# Shaping a minibinder for a Bacteroidota nucleotidyltransferase

The target is a nucleotidyltransferase from Bacteroidota, or possibly one domain of it. The site is a helix with exposed hydrophobic side chains, bordered by loops and a strand carrying acidic residues.

Target sequence: MDKETVFSIAEKYLYFLVKEKKYDIKKAYLFGSYAKGTAHKDSDIDLAFVVPNDIDTFDMQIQFMFLSRNFSVDIEPHPIKEEDFNISNHLASEIMNTGCEIKLSK

Starting binder, a helical protein of 87 residues: MFFKLEKYLKENMIEFLKFMEGYPEEEYERQANKLFRRFNRLFNKKIRQIKNPEEKFELEILFDRFLDQFYPVRFRFREAYRRRRRR

Co-folded model of the target and the binder:
Amino acid sequence: MDKETVFSIAEKYLYFLVKEKKYDIKKAYLFGSYAKGTAHKDSDIDLAFVVPNDIDTFDMQIQFMFLSRNFSVDIEPHPIKEEDFNISNHLASEIMNTGCEIKLSK
Amino acid sequence: MFFKLEKYLKENMIEFLKFMEGYPEEEYERQANKLFRRFNRLFNKKIRQIKNPEEKFELEILFDRFLDQFYPVRFRFREAYRRRRRR
């Protein structure tokens, strides 16, 4: 699966989460091997979701993993609190340096 | 403490297993293994963060029960899998 196809899947998944499931997602990113161009056939589709600080991200990650079933089982969702989305956080730094923002058109 | 999570996992596991019935048999094992790996990482990370021993034990029991629900579906196609499974 190429990066363009993966990005399209991610957009449809994000649309579903925001518009149908009504999750409060501030920003979303494709990151990891697909964003860096190093993906192989067994690579995860790493998606980051910036969410409000009061969210239980452990619980949300479980919900998001189940909700991804109709889009791709390769999706690995990573909810990140707004307060943790900064350059001092290693995961956030990777996303800022190599990630691709997923924006909903409307 | 974790009883809401247990209920949530049971309900969503049933939905996931129904979804997996639509996958080709040759893909089922690969996809199930990916999800097991991801849940295992997620639960182990959370377990390491818990300081209260009773809460930690409760989550360990919950995750073991969760895995037991996953494995019966996989064992339908690989009956000896659990005994020979590597970790």

All structures and binding changes here are computed, and none is confirmed by measurement. Each variant carries one or two swaps in the binder and is compared with its parent, the best design so far.

## The second helix and its neighbours

Is Lys34His/Leu42Ser better, worse or the same as the parent, in which Lys34 forms a salt bridge with target Asp74 and Leu42 rests against target Phe58, Gln61 and Ile62?

Worse, by prediction, and without a reliable pose. Losing either the charge pair or the hydrophobic cover could be responsible.

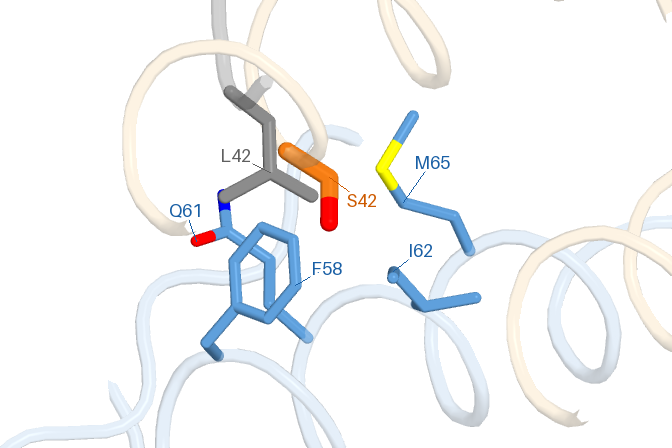
Leu42Ser laid onto the parent's pose near target Phe58, Gln61, Ile62 and Met65, with the old side chain gray, the new orange and target residues blue. The close-ups each come from a single predicted structure, whose polar contacts are dashed; the text counts only contacts that most of the models share.

Is binding diminished in Leu9Ala/Arg38Trp? Leu9 touches target Ile62, while Arg38 pairs with target Asp44, touches Met65 and hydrogen-bonds to the target backbone from Val73 to Ile75.

No, predicted binding is about the same, and the parent stays. Ala9 grazes target Phe66, and Trp38 lies against target Gln61, Met65, Glu76 and Pro77. New packing may offset the lost polar bonds.

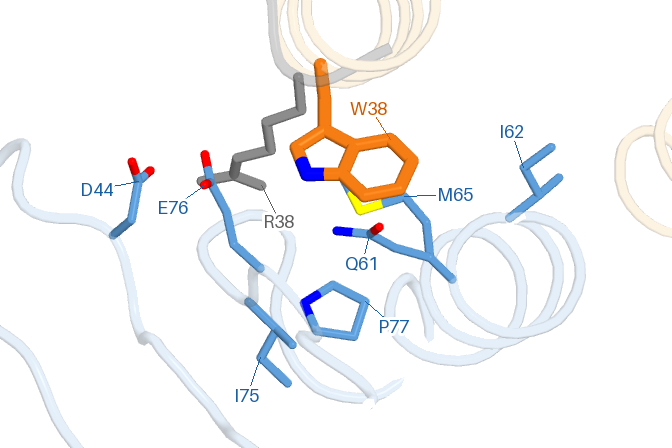
Arg38Trp among target Asp44, Gln61, Met65, Glu76 and Pro77.

Where does Lys46Leu, which replaces a lysine lying against target Phe58, stand relative to the parent?

Behind it in predicted binding, with its placement uncertain. A more hydrophobic side chain is apparently not enough beside this aromatic ring.

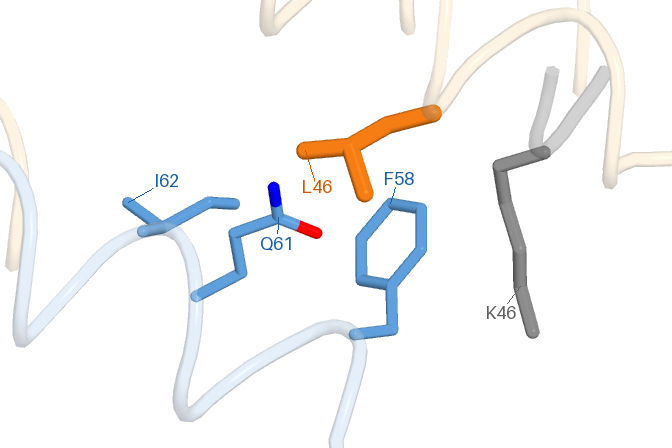
Lys46Leu beside target Phe58, Gln61 and Ile62.

Is Phe19Met/Lys46Tyr better, worse or the same? Phe19 meets target Arg69 and Asn70, at the opposite end of the site from Lys46 and its target partner, Phe58.

It is predicted to be worse. No dependable pose emerges to show which swap does the harm.

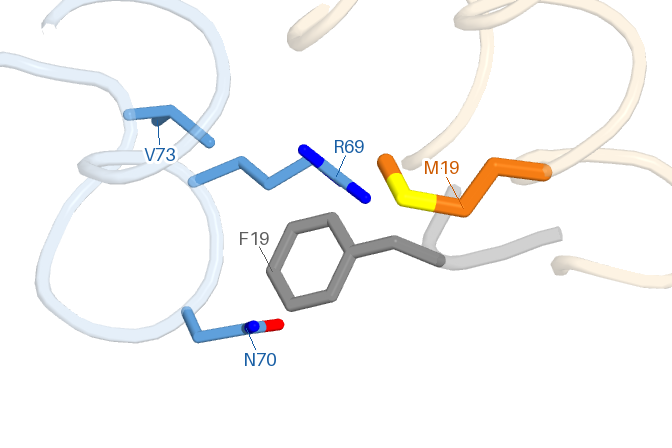
Phe19Met near target Arg69, Asn70 and Val73.

Does Tyr8Gln/Phe16Ile diminish binding? Tyr8 contacts target Ile62 and Gln63, hydrogen-bonding to the latter's backbone, and Phe16 leans on target Phe66.

Yes, computed binding falls, and the docking is unclear. Removing two aromatic rings may leave the target helix less well covered.

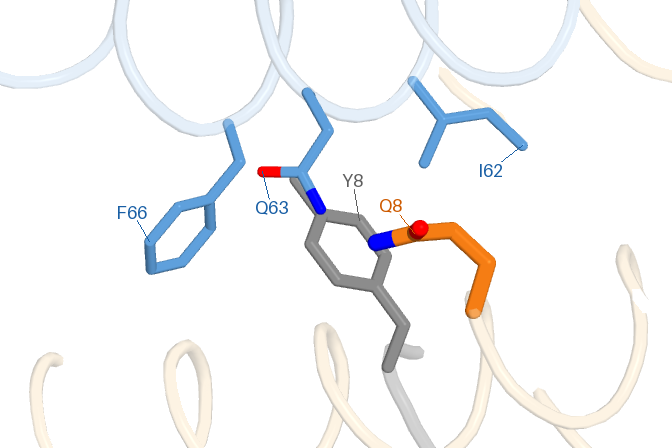
Tyr8Gln beside target Ile62, Gln63 and Phe66.

Where does Arg38Gly/Arg84Leu stand? Arg38 reaches target Asp44, Met65 and the backbone from Val73 to Ile75, while Arg84, on the binder's fourth helix, has no lasting target contact.

Far ahead in predicted binding, so it becomes the parent. Gly38 only brushes target Met65, and Leu84 makes no stable contact. Binder Arg41 now pairs with target Asp44, while binder Phe16 and Phe66 both leave the target's Phe66. Removing a long side chain may let the second helix settle better, though neither swap is tested alone.

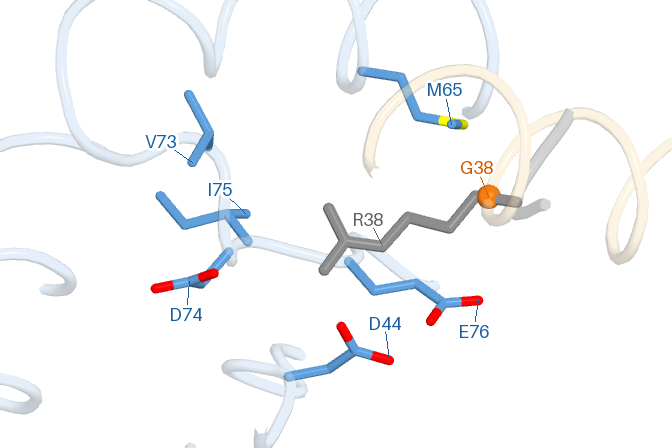
Arg38Gly among target Asp44, Met65, Val73, Asp74, Ile75 and Glu76.

## The face of the target helix

Is Lys46Trp better, worse or the same as this new parent, whose Lys46 still touches target Phe58?

Far worse, the prediction says, with no trustworthy pose. Since leucine also loses ground, lysine's charge or flexibility may matter here.

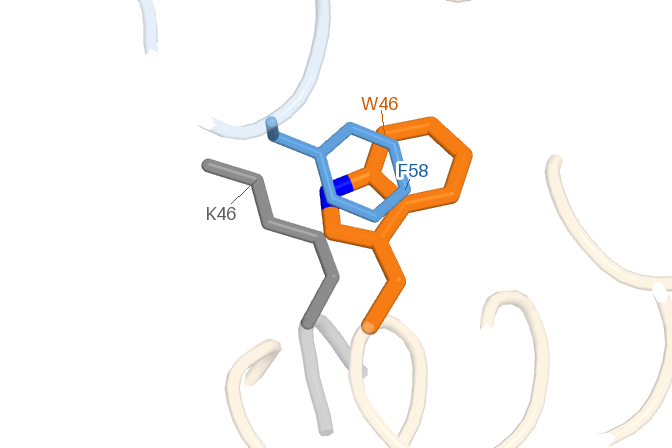
Lys46Trp next to target Phe58.

Is binding diminished in Phe39Ile/Lys46Met? Phe39 nestles among target Ile62, Met65 and Phe66, and Lys46 flanks target Phe58.

Yes, predicted binding drops sharply, and the binder cannot be placed reliably. Isoleucine may fill the ring's space poorly, but the lost lysine could also explain the drop.

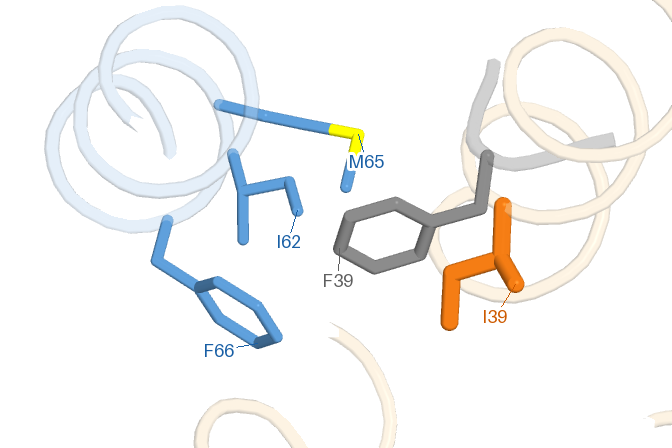
Phe39Ile among target Ile62, Met65 and Phe66.

Where does Asn12Met/Phe19Ile stand? On the parent's first helix, Asn12 touches target Phe66 and Phe19 just reaches target Asn70.

Far behind, as modelled. Both new residues keep those contacts, while binder Leu9 loses its contact with target Phe66. So small a change does not readily explain the drop.

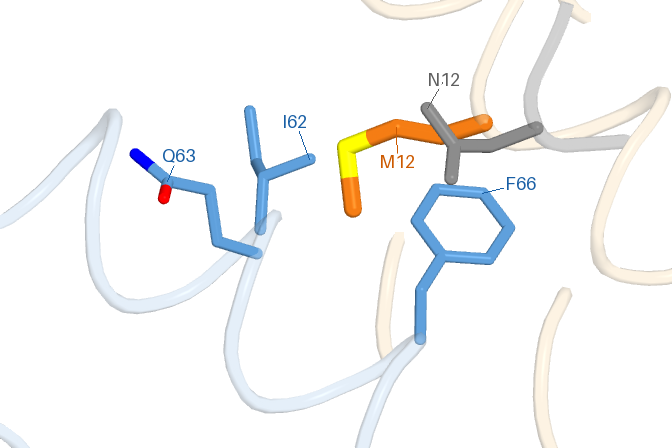
Asn12Met near target Ile62, Gln63 and Phe66.

Is Phe43Lys, which replaces a ring resting on target Phe58 and Ile62, better, worse or the same?

Far worse in predicted binding. Lys43 finds no steady partner, although binder Phe66 regains contact with the target's Phe66. A charged side chain probably cannot cover this hydrophobic patch as the ring does.

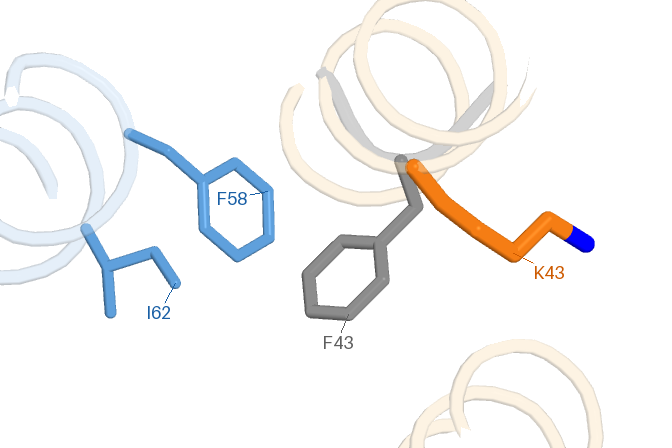
Phe43Lys beside target Phe58 and Ile62.

Does Leu5Pro/Phe39Tyr diminish binding? Leu5 touches target Phe58, and Phe39 contacts target Ile62, Met65 and Phe66.

Yes, a large loss is predicted, and the pose is unresolved. Proline may disturb the first helix, and tyrosine may push a hydroxyl into nonpolar surroundings.

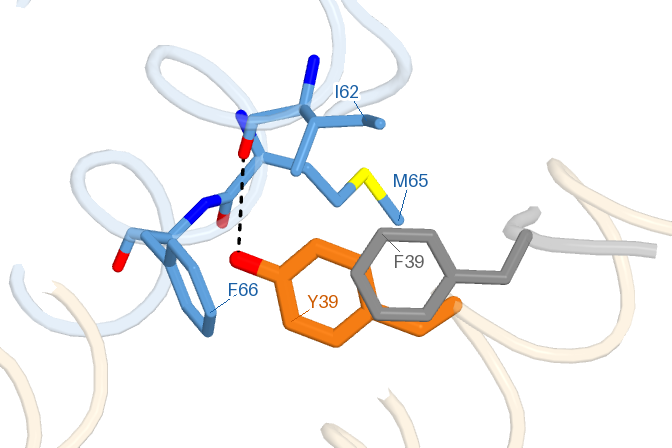
Phe39Tyr among target Ile62, Met65 and Phe66.

## The bordering loop and the centre

Where does Gln31Val stand relative to the parent, whose Gln31 lies against Val73 in a target loop?

About level in predicted binding, so the parent stays. Val31 touches the same residue, suggesting that this contact does not need glutamine's amide.

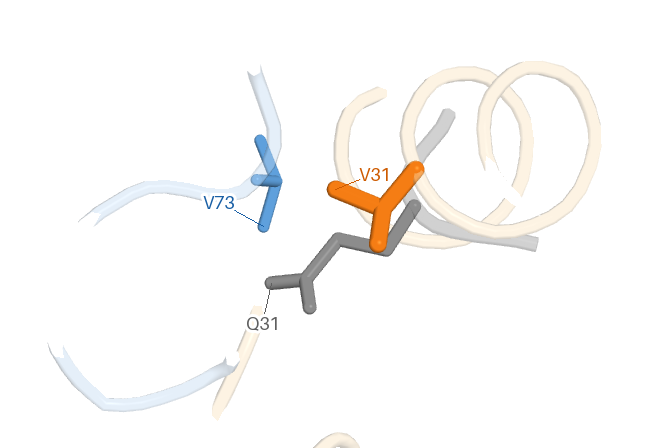
Gln31Val next to target Val73.

Is Asn12Glu/Phe39Asn better, worse or the same? Both original residues touch target Phe66, and Phe39 also meets target Ile62 and Met65.

Far worse by computation, with no convincing docked arrangement. A small polar residue plausibly leaves the hydrophobic centre unfilled, though the glutamate may contribute.

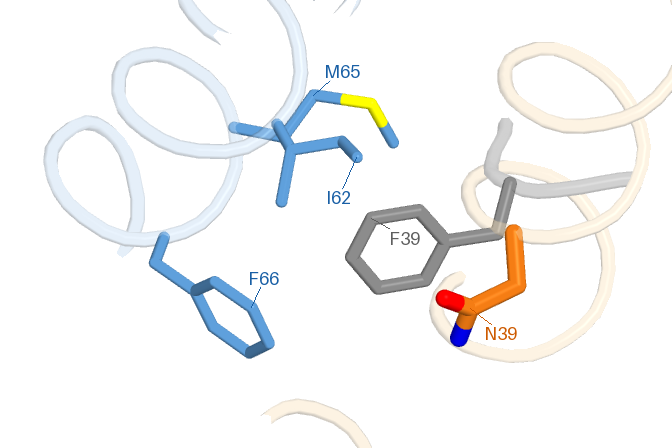
Phe39Asn laid onto the parent's pose near target Ile62, Met65 and Phe66.

Is binding diminished in Gly38Glu/Phe43Leu? Gly38 skims target Met65, and Phe43 covers target Phe58 and Ile62.

Yes, expected binding is greatly diminished, and no clear pose is found. Glutamate may be repelled by nearby target Glu76, and leucine may cover less than the ring.

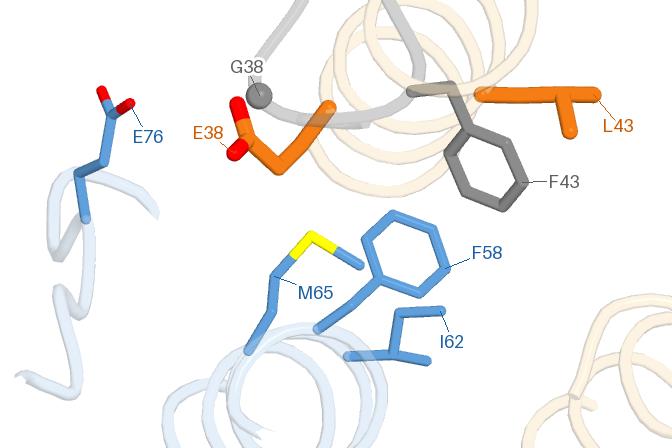
Gly38Glu/Phe43Leu with target Phe58, Ile62, Met65 and Glu76.

Where does Leu35Met, which replaces a second-helix leucine touching target Met65, stand relative to the parent?

Ahead in predicted binding, and it becomes the parent. Met35 has the same partner, so the contacts alone do not explain the gain. Its flexible, unbranched chain may fit more snugly.

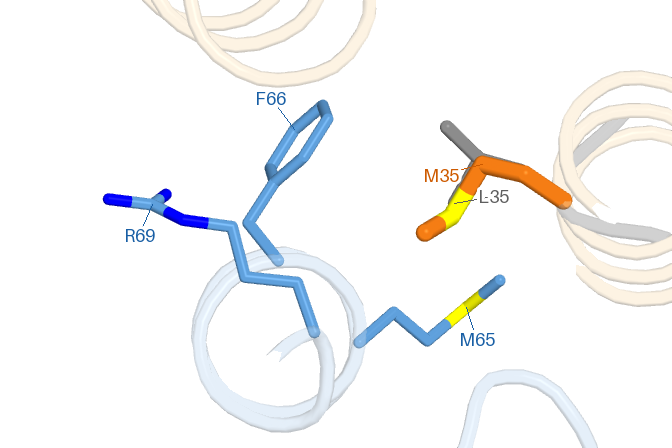
Leu35Met near target Met65, Phe66 and Arg69.

Is Phe39His better, worse or the same as this parent, where Phe39 still sits among target Ile62, Met65 and Phe66?

It is predicted to be far worse, and its position on the target is uncertain. Histidine is smaller and more polar, so a ring alone seems insufficient.

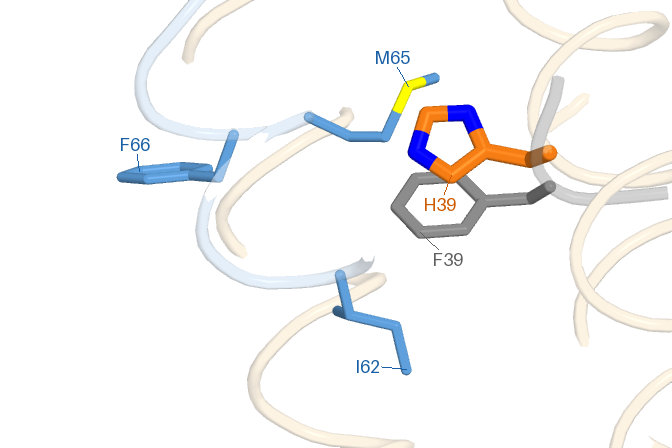
Phe39His among target Ile62, Met65 and Phe66.

Does Asn12Glu/Lys46Arg diminish binding? Asn12 contacts target Phe66, and Lys46 contacts target Phe58.

Yes, modelled binding is weaker. Both contacts persist, and Glu12 adds a salt bridge to target Arg69. Binder Phe16 gains contact with target Phe66 as binder Tyr8 loses it. The bridge may not repay the cost of a charge beside that ring, or arginine may fit less well than lysine.

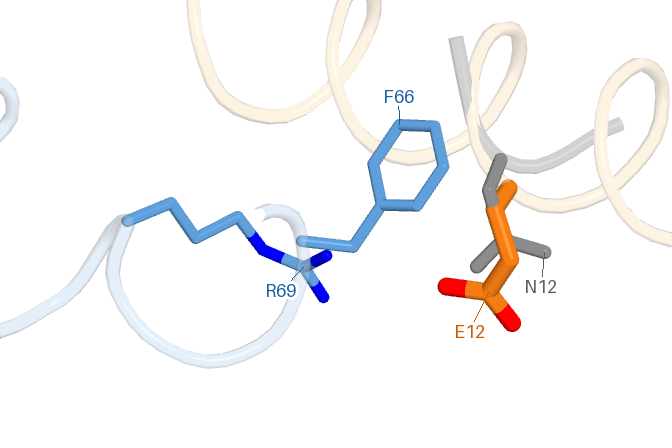
Asn12Glu beside target Phe66 and Arg69.

## The whole interface

The best design carries Leu35Met/Arg38Gly/Arg84Leu and is predicted to bind far better than the start, with a confidently modelled interface.

Final sequence: MFFKLEKYLKENMIEFLKFMEGYPEEEYERQANKMFRGFNRLFNKKIRQIKNPEEKFELEILFDRFLDQFYPVRFRFREAYRRLRRR

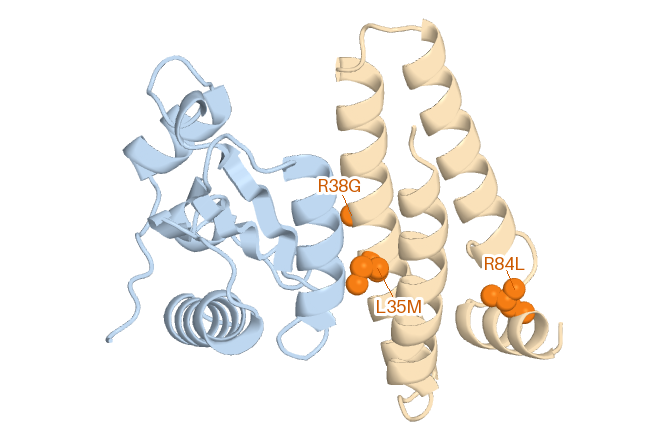
The final complex, with the target pale blue, the binder pale orange and the side chains changed by Leu35Met/Arg38Gly/Arg84Leu as orange spheres.

The predictions favor hydrophobic cover over target Phe58, Ile62, Met65 and Phe66. Single swaps in the binder support phenylalanine at 39 and 43, methionine over leucine at 35, and lysine at 46. Binder Leu5, Tyr8, Asn12, Phe16, Phe19 and Leu42 also line the site, but the case for keeping them rests on paired swaps. Position 31 accepts glutamine or valine.

At the acidic rim, the favored model pairs binder Arg30, Lys34 and Arg41 with the cluster of target Asp44, Asp74 and Glu76. It has glycine at binder position 38, favored together with leucine at 84, despite the many contacts of the original Arg38.

The predictions argue against polar or charged replacements for the binder's central phenylalanines and against hydrophobic replacements for Lys46. More tentatively, they discourage glutamate at 12 or 38 and proline in the first helix.